# A nanobody against a Gordonibacter LuxR-type protein

The surface this nanobody covers is mostly helical, with exposed hydrophobic side chains bordered by acidic residues and a short loop. It belongs to the target, an HTH luxR-type domain-containing protein from Gordonibacter. All structures and binding effects described here are computed, and none has been measured.

Target sequence: MSSKPSGEPKRADTPWRRTCRGIAELYKLSPRETEIFFLIAKGRNAEYVQQKLVISMHTAKTHIANIYHKLGVHSSQEMLSLIEMFREEDIKSQKQD

Starting nanobody: EVQLVESGGGLVQAGGSLRLSCVASGISSLSALMAWYRQPPGNERDWVATIHNTVTRYADSVKGRFTVSRDNAKNTLYLQMNSLEPEDTATYYCWDYYNNIWGQGTLVTVSS

This is the structural model for those sequences.
């Protein structure tokens, strides 16, 4: 058995997460905003973000609002629509290879 | 009600250029998320380019040759197509993702 239990890289991203990472890079989300973005992109609400990251509700909502502002979206529906469209485009690009 | 009308298609020789326009009516401004798709004869509709506010993305097959842009004052989306190839022959559609509205399409034929 390998003697490298703590040094292994993270598992490869799911297609959804890869698309979300690309969006985070393209729209220049901070590391903290990217972390929160991965949670809300899965449909998690501010309460989940608060508990998961051990931050105040106010701080969680502020980060989410900043993410929305940087993405140029005004609701979770618009955010999810952006991710969905970019994912379909990513699929089309991979399919052409 | 929102309507999209594409124009600017036509017959062009390989290596040529065309500029497509997509004019939106029934709204005060273009939606933030707009796209161009194309349907080659006898094939499925393929993604070409997307613009979200000022951020653009392109299919690999058109990257470097096509440029999507918008003029919000005219409620118009553009697709500048350069270095056209016969494989670019298709009916080109604009799409307003948030309203889920497609235009009627404009035919581009690229002859060799």
């Amino acid at each position: 058995m390998s003697s490298k239990p703590s040094g292994e890289p993270k598992r490869a991203d799911t297609p959804w997460r890869r698309t979300c990472r690309g969006i985070a890079e393209l729209y220049k989300l901070s590391p903290r905003e990217t972390e929160i973005f991965f949670l809300i992109a899965k449909g998690r609400n501010a309460e989940y973000v608060q508990q998961k990251l051990v931050i105040s509700m106010h701080t969680a909502k502020t980060h989410i609002a900043n993410i929305y502002h940087k993405l140029g979206v005004h609701s979770s529906q618009e955010m999810l629509s952006l991710i969905e469209m970019f994912r379909e485009e990513d699929i089309k690009s991979q399919k052409q290879d | 009600e929102v309507q999209l009308v594409e124009s600017g298609g036509g017959l062009v020789q390989a290596g040529g250029s065309l500029r497509l326009s997509c004019v939106a009516s029934g709204i005060s401004s273009l939606s933030a998320l707009m796209a161009w798709y194309r349907q080659p004869p006898g094939n499925e509709r393929d993604w070409v380019a997307t613009i979200h506010n000022t951020v653009t993305r392109y299919a690999d097959s058109v990257k470097g040759r096509f440029t999507v842009s918008r003029d919000n004052a005219k409620n118009t989306l553009y697709l500048q197509m350069n270095s056209l190839e016969p494989e670019d022959t298709a009916t080109y559609y604009c799409w307003d993702y948030y309203n889920n509205i497609w235009g009627q399409g404009t035919l581009v034929t690229v002859s060799s």

Initially, binder L33, W95 and Y97 gather around target M85, while the binder's CDR2 loop spans from target Y27 to E89 and D90. Each candidate is made from, and compared with, the best design so far, called the incumbent.

## The binder's CDR loops

The first candidate, A32→S in CDR1, is computed to be unfavorable. The alanine has no stable contact with the target, and the mutant cannot be placed reliably, so contacts do not explain the result.

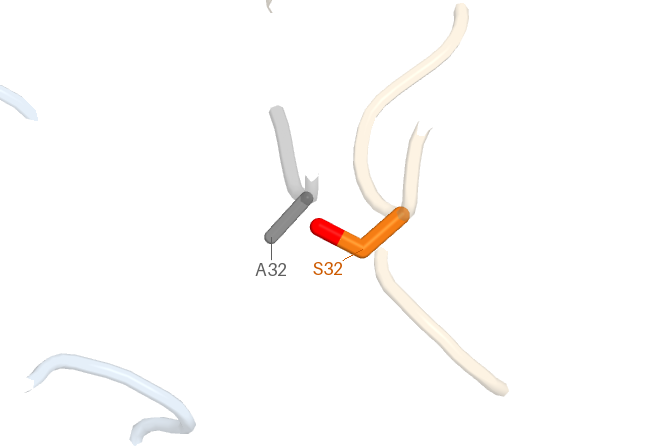
A32→S, with the old side chain gray and the new one orange; target residues, blue in other close-ups, are too distant to appear. Only one of the repeated predictions is pictured each time, with dashes for its possible hydrogen bonds; the description keeps to bonds found in a majority of the models.

R57→H in CDR2 is computed to be strongly unfavorable. Arginine rests against target L26 and F86, hydrogen-bonds to the F86 backbone and forms salt bridges with E89 and D90. The mutant has no dependable pose, plausibly because histidine is shorter and mostly uncharged.

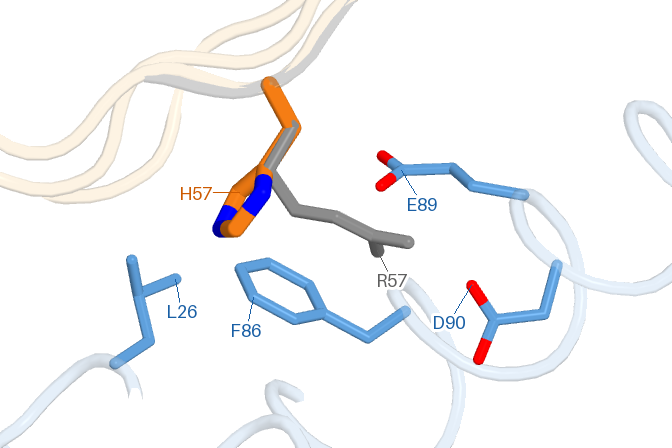
R57→H overlaid on the incumbent's pose, with target L26, F86, E89 and D90.

In CDR3, Y97→F is computed to be unfavorable. Tyrosine lies against target S81 and M85, whereas the mutant's placement is uncertain. Only a hydroxyl is removed, which suggests that a polar tip is useful here.

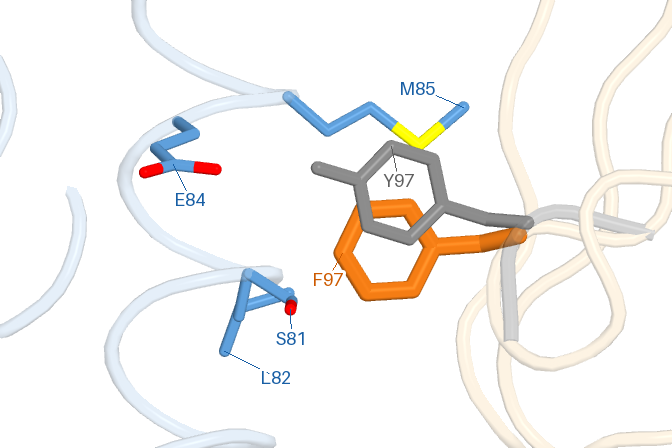
Y97→F overlaid on the incumbent's pose, with target S81, L82, E84 and M85.

Together, the CDR2 mutations T50→I, H52→Q and V55→F are computed to be very unfavorable. In the incumbent, T50 hydrogen-bonds to target E89, H52 to target Y27 and the L71 backbone, and V55 touches target L26 and Y27. Isoleucine cannot keep threonine's hydrogen bond, but no clear pose emerges and no single mutation can be blamed.

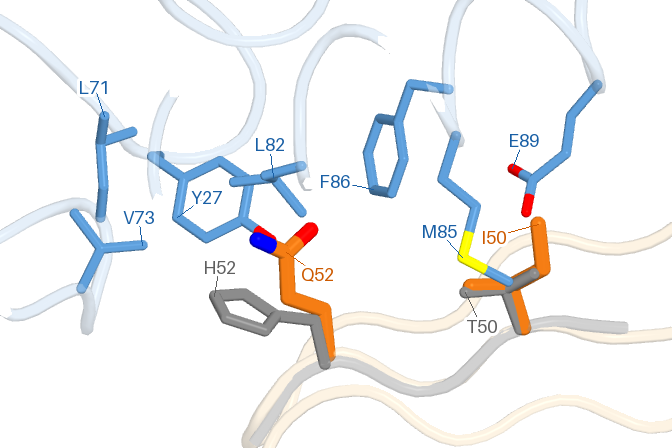
H52→Q and T50→I overlaid on the incumbent's pose, with target Y27, L71, M85 and E89.

For Y98→G in CDR3, the computed effect is strongly unfavorable. Tyrosine only grazes target V73, which hardly explains why the mutant lacks a settled pose. Glycine may loosen the loop or leave a gap.

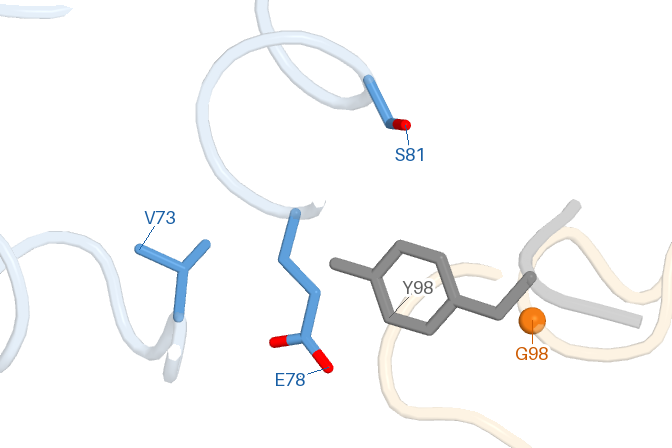
Y98→G overlaid on the incumbent's pose, with target V73, E78 and S81.

A candidate combining T50→N, H52→F and R57→D is computed to be highly unfavorable. Its placement is unresolved. Phenylalanine cannot reproduce histidine's hydrogen bonds to target Y27 and L71, and aspartate would bring negative charge toward target E89 and D90. Either could contribute, as could disturbing threonine's bond to target E89.

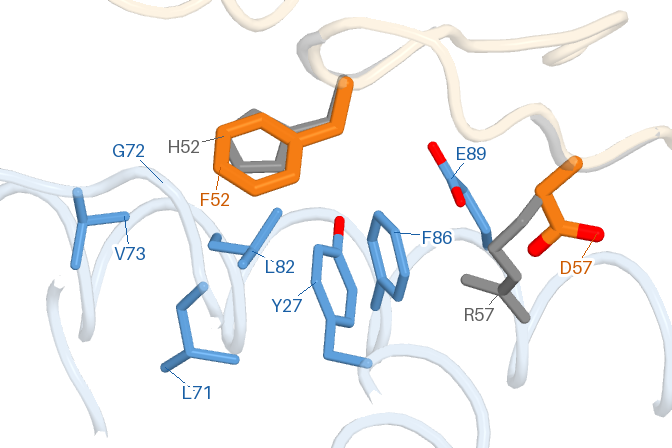
H52→F and R57→D overlaid on the incumbent's pose, with target Y27, L71, F86 and E89.

## The target helix around M85

N53→L in CDR2, with Y97→R and Y98→W in CDR3, is computed to be favorable, and this candidate becomes the incumbent. Leucine, like asparagine, only brushes the target around L71 and G72. Arginine keeps contact with target M85, while tryptophan lies against target E78 and S81. Binder W47 also gains a backbone hydrogen bond with target Q96. Better packing at position 98 may help, although the mutations cannot be credited separately.

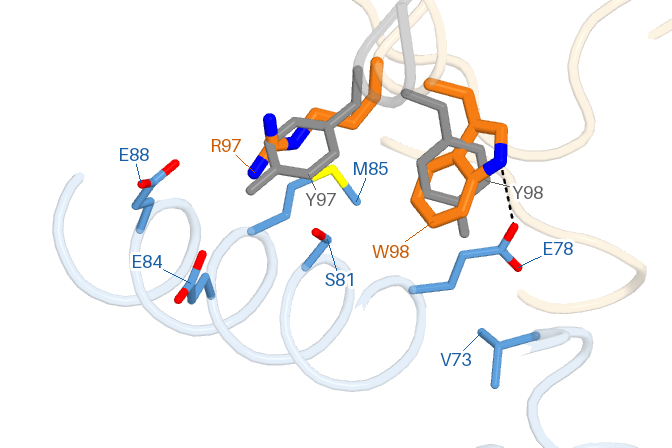
Y97→R and Y98→W beside target V73, E78, S81, E84 and M85.

R97→Q is computed to be unfavorable. Both side chains touch target M85, so the contacts leave the difference unexplained. A positive charge may better suit this acidic stretch of helix.

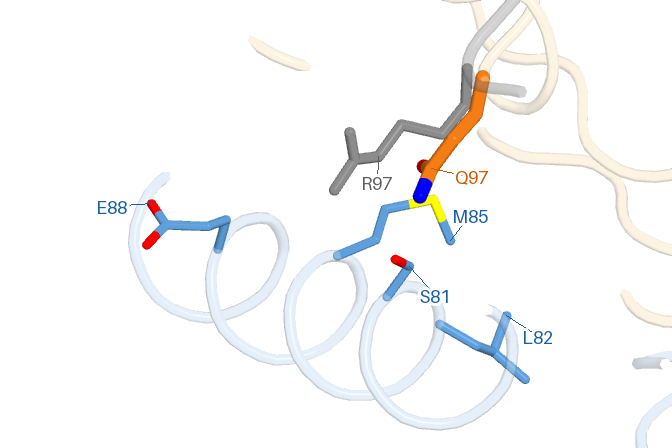
R97→Q beside target S81, L82, M85 and E88.

The CDR1 mutation L33→Q has an unfavorable computed effect. Leucine sits against target L82 and M85; glutamine retains only M85, and binder W98 loses target S81. A polar amide is probably a poor match for this hydrophobic patch.

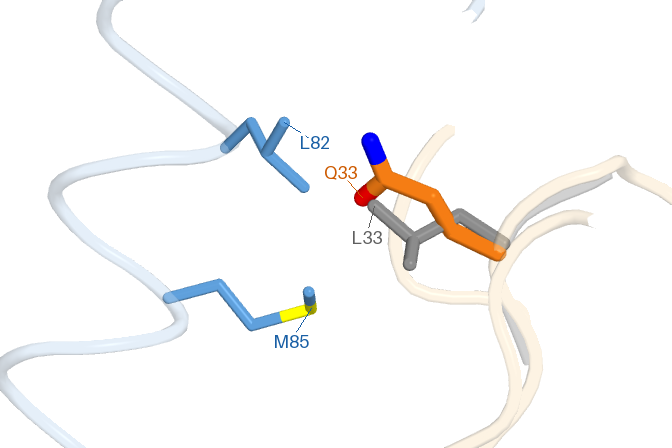
L33→Q beside target L82 and M85.

W98→F is computed to be favorable and is carried forward. The smaller ring still meets target E78 and S81. Binder R97 gains a salt bridge with target E84, and binder H52 a hydrogen bond to the target's L71 backbone, while framework residues Y37 and W47 give up contacts with target K92, S93 and Q96. Phenylalanine may let the nanobody settle differently against the helix.

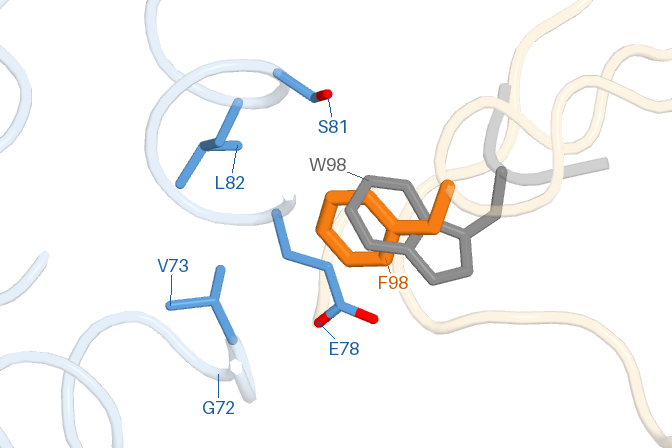
W98→F beside target V73, E78, S81 and L82.

## The hydrophobic surface under CDR1 and CDR2

V55→Y in CDR2 is computed to be strongly unfavorable. Valine touches target Y27, and tyrosine adds L26, so lost contacts are not the explanation. The site may tolerate bulk poorly, which would also fit the earlier combination containing V55→F.

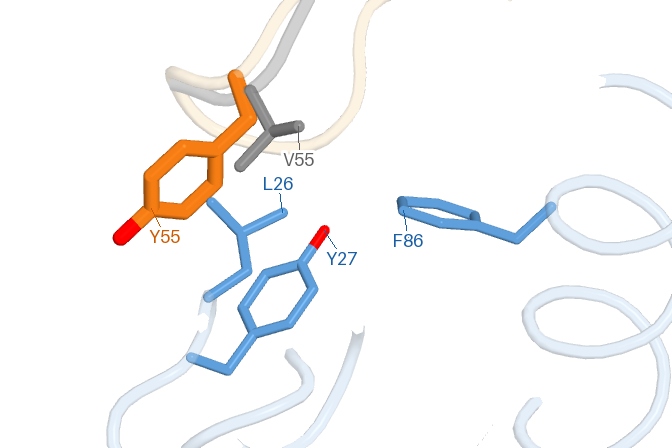
V55→Y beside target L26, Y27 and F86.

With L33→I, the computed outcome is unfavorable. Isoleucine, like glutamine, keeps target M85 but loses L82. Despite gains elsewhere, binder R97 loses its salt bridge with target E84, and binder F98 leaves target E78. Hydrophobicity alone seems insufficient: leucine branches farther from the backbone and may fit better.

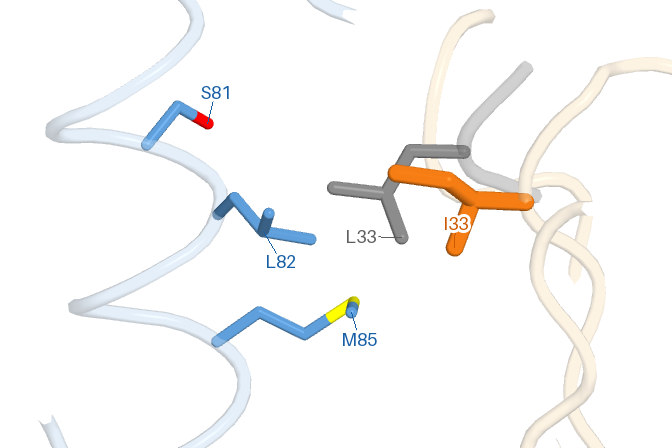
L33→I beside target S81, L82 and M85.

The combination of L33→F, L53→Y and R57→S is computed to be very unfavorable. No reliable pose remains. Larger rings replace the leucines that meet target L82 and M85 (position 33) and target Y27 and G72 (position 53), and serine cannot form arginine's salt bridges. Crowding and lost charge are both possible causes.

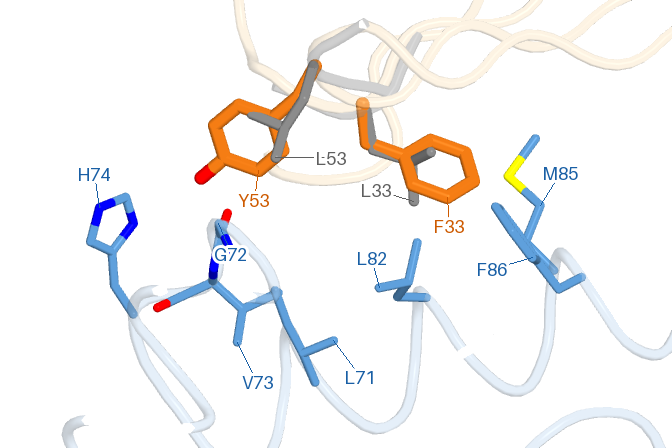
L33→F and L53→Y overlaid on the incumbent's pose, with target L71, G72, L82 and M85.

On its own, R57→G is computed to be highly unfavorable. Arginine's packing against target F86 and its salt bridges with E89 and D90 disappear, and glycine makes no lasting contact. This points to arginine as an anchor, though added loop flexibility could also matter.

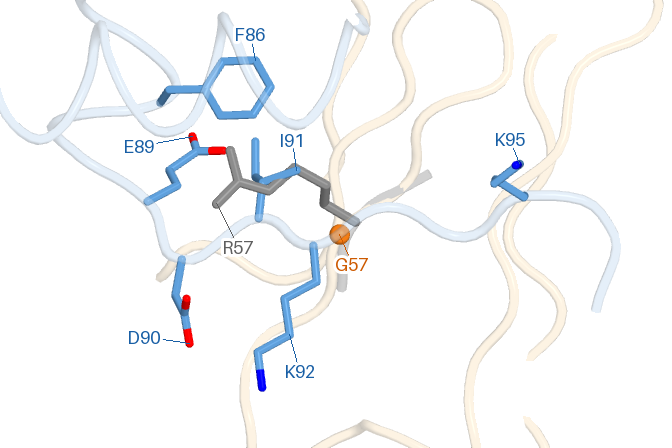
R57→G beside target F86, E89, D90 and K95.

## The rim and center of the interface

S29→I in CDR1 is computed to be favorable, giving a new incumbent. Neither residue contacts the target consistently. Elsewhere, binder V55 gains target F86, and binder H52 loses its bond to the target's L71 backbone. An indirect effect on loop shape is possible, but the contacts give no clear reason.

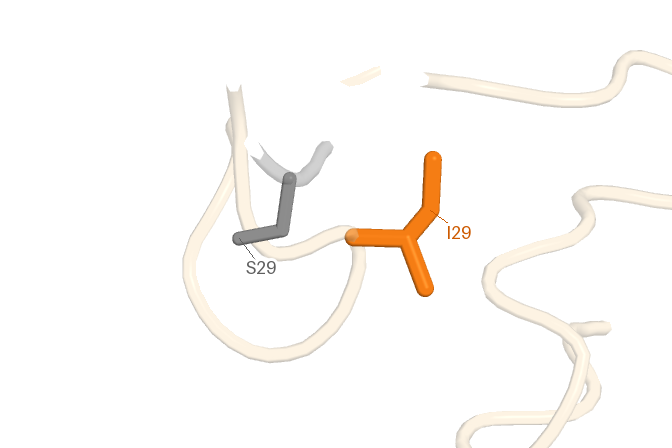
S29→I with the earlier binder overlaid on the new pose, and no target residue near enough to draw.

Introducing L33→H, L53→E and F98→G together is computed to be strongly unfavorable. Histidine keeps target M85 but loses L82, glutamate touches target G72 instead of Y27, and glycine gives up the ring's contacts with target V73, E78 and S81. Binder R97 also loses its salt bridge. Reduced hydrophobic packing is a likely cause, with each mutation's share unknown.

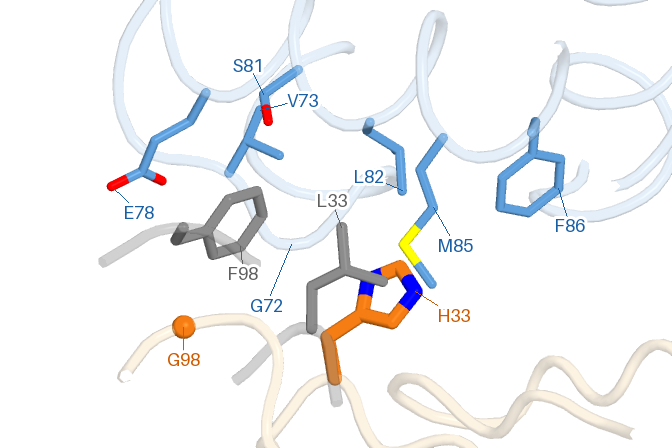
L33→H and F98→G beside target V73, E78, S81, L82 and M85.

For A35→W, H52→T and R97→N, the joint computed effect is very unfavorable. In the incumbent, alanine just reaches target M85, histidine hydrogen-bonds to target Y27 and the G72 backbone, and arginine pairs with target E84. The mutant cannot be positioned with confidence. Tryptophan may crowd the center, while the shorter replacements may miss their partners.

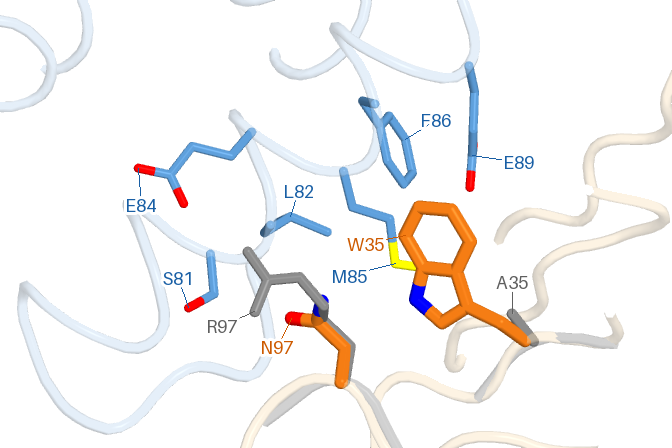
R97→N and A35→W overlaid on the incumbent's pose, with target S81, E84, M85 and F86.

R57→K is computed to be unfavorable. Lysine keeps the salt bridges with target E89 and D90 and still touches F86, but lacks the hydrogen bond to its backbone. Binder D46 also loses a salt bridge with target K92. The penalty is milder than for histidine or glycine, suggesting that positive charge does part of the work and arginine's broad, hydrogen-bonding guanidinium group adds more.

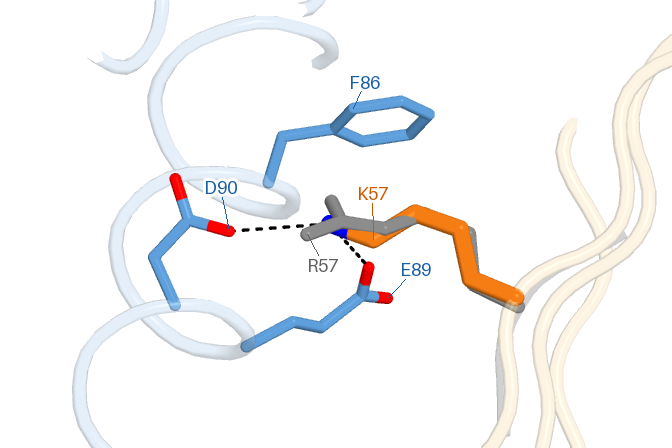
R57→K beside target F86, E89 and D90.

## The whole interface

The best design carries S29→I, N53→L, Y97→R and Y98→F. It is computed to be far more favorable than the start, and its interface is predicted with confidence.

Final nanobody: EVQLVESGGGLVQAGGSLRLSCVASGISILSALMAWYRQPPGNERDWVATIHLTVTRYADSVKGRFTVSRDNAKNTLYLQMNSLEPEDTATYYCWDRFNNIWGQGTLVTVSS

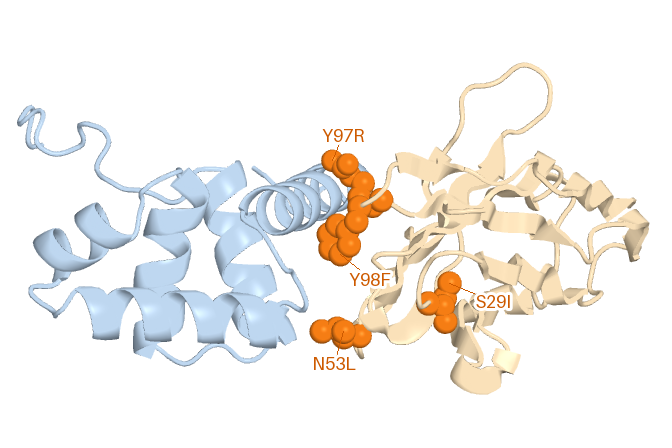
The final complex, with the target pale blue, the binder pale orange and side chains that differ from the start as orange spheres.

The predictions favor a binder that fits closely over the target's hydrophobic patch and offers positive charge to the acidic residues around it. The clearest preferences are leucine at binder position 33, over target L82 and M85, and arginine at 57, reaching target F86, E89 and D90. At binder position 97, arginine is preferred to glutamine and can pair with target E84. Position 98 favors an aromatic ring against target V73, E78 and S81, with phenylalanine ahead of tryptophan. Isoleucine is favored at 29 without direct contact.

The modelled interface also retains hydrogen bonds from binder W47 and T50 to target E89 and from binder H52 to target Y27, along with packing by binder L53 and W95, although none of these is tested alone. The predictions argue against glycine at 57 or 98, loss of positive charge at 57, a polar or differently branched residue at 33, and a bulky ring in place of valine at 55.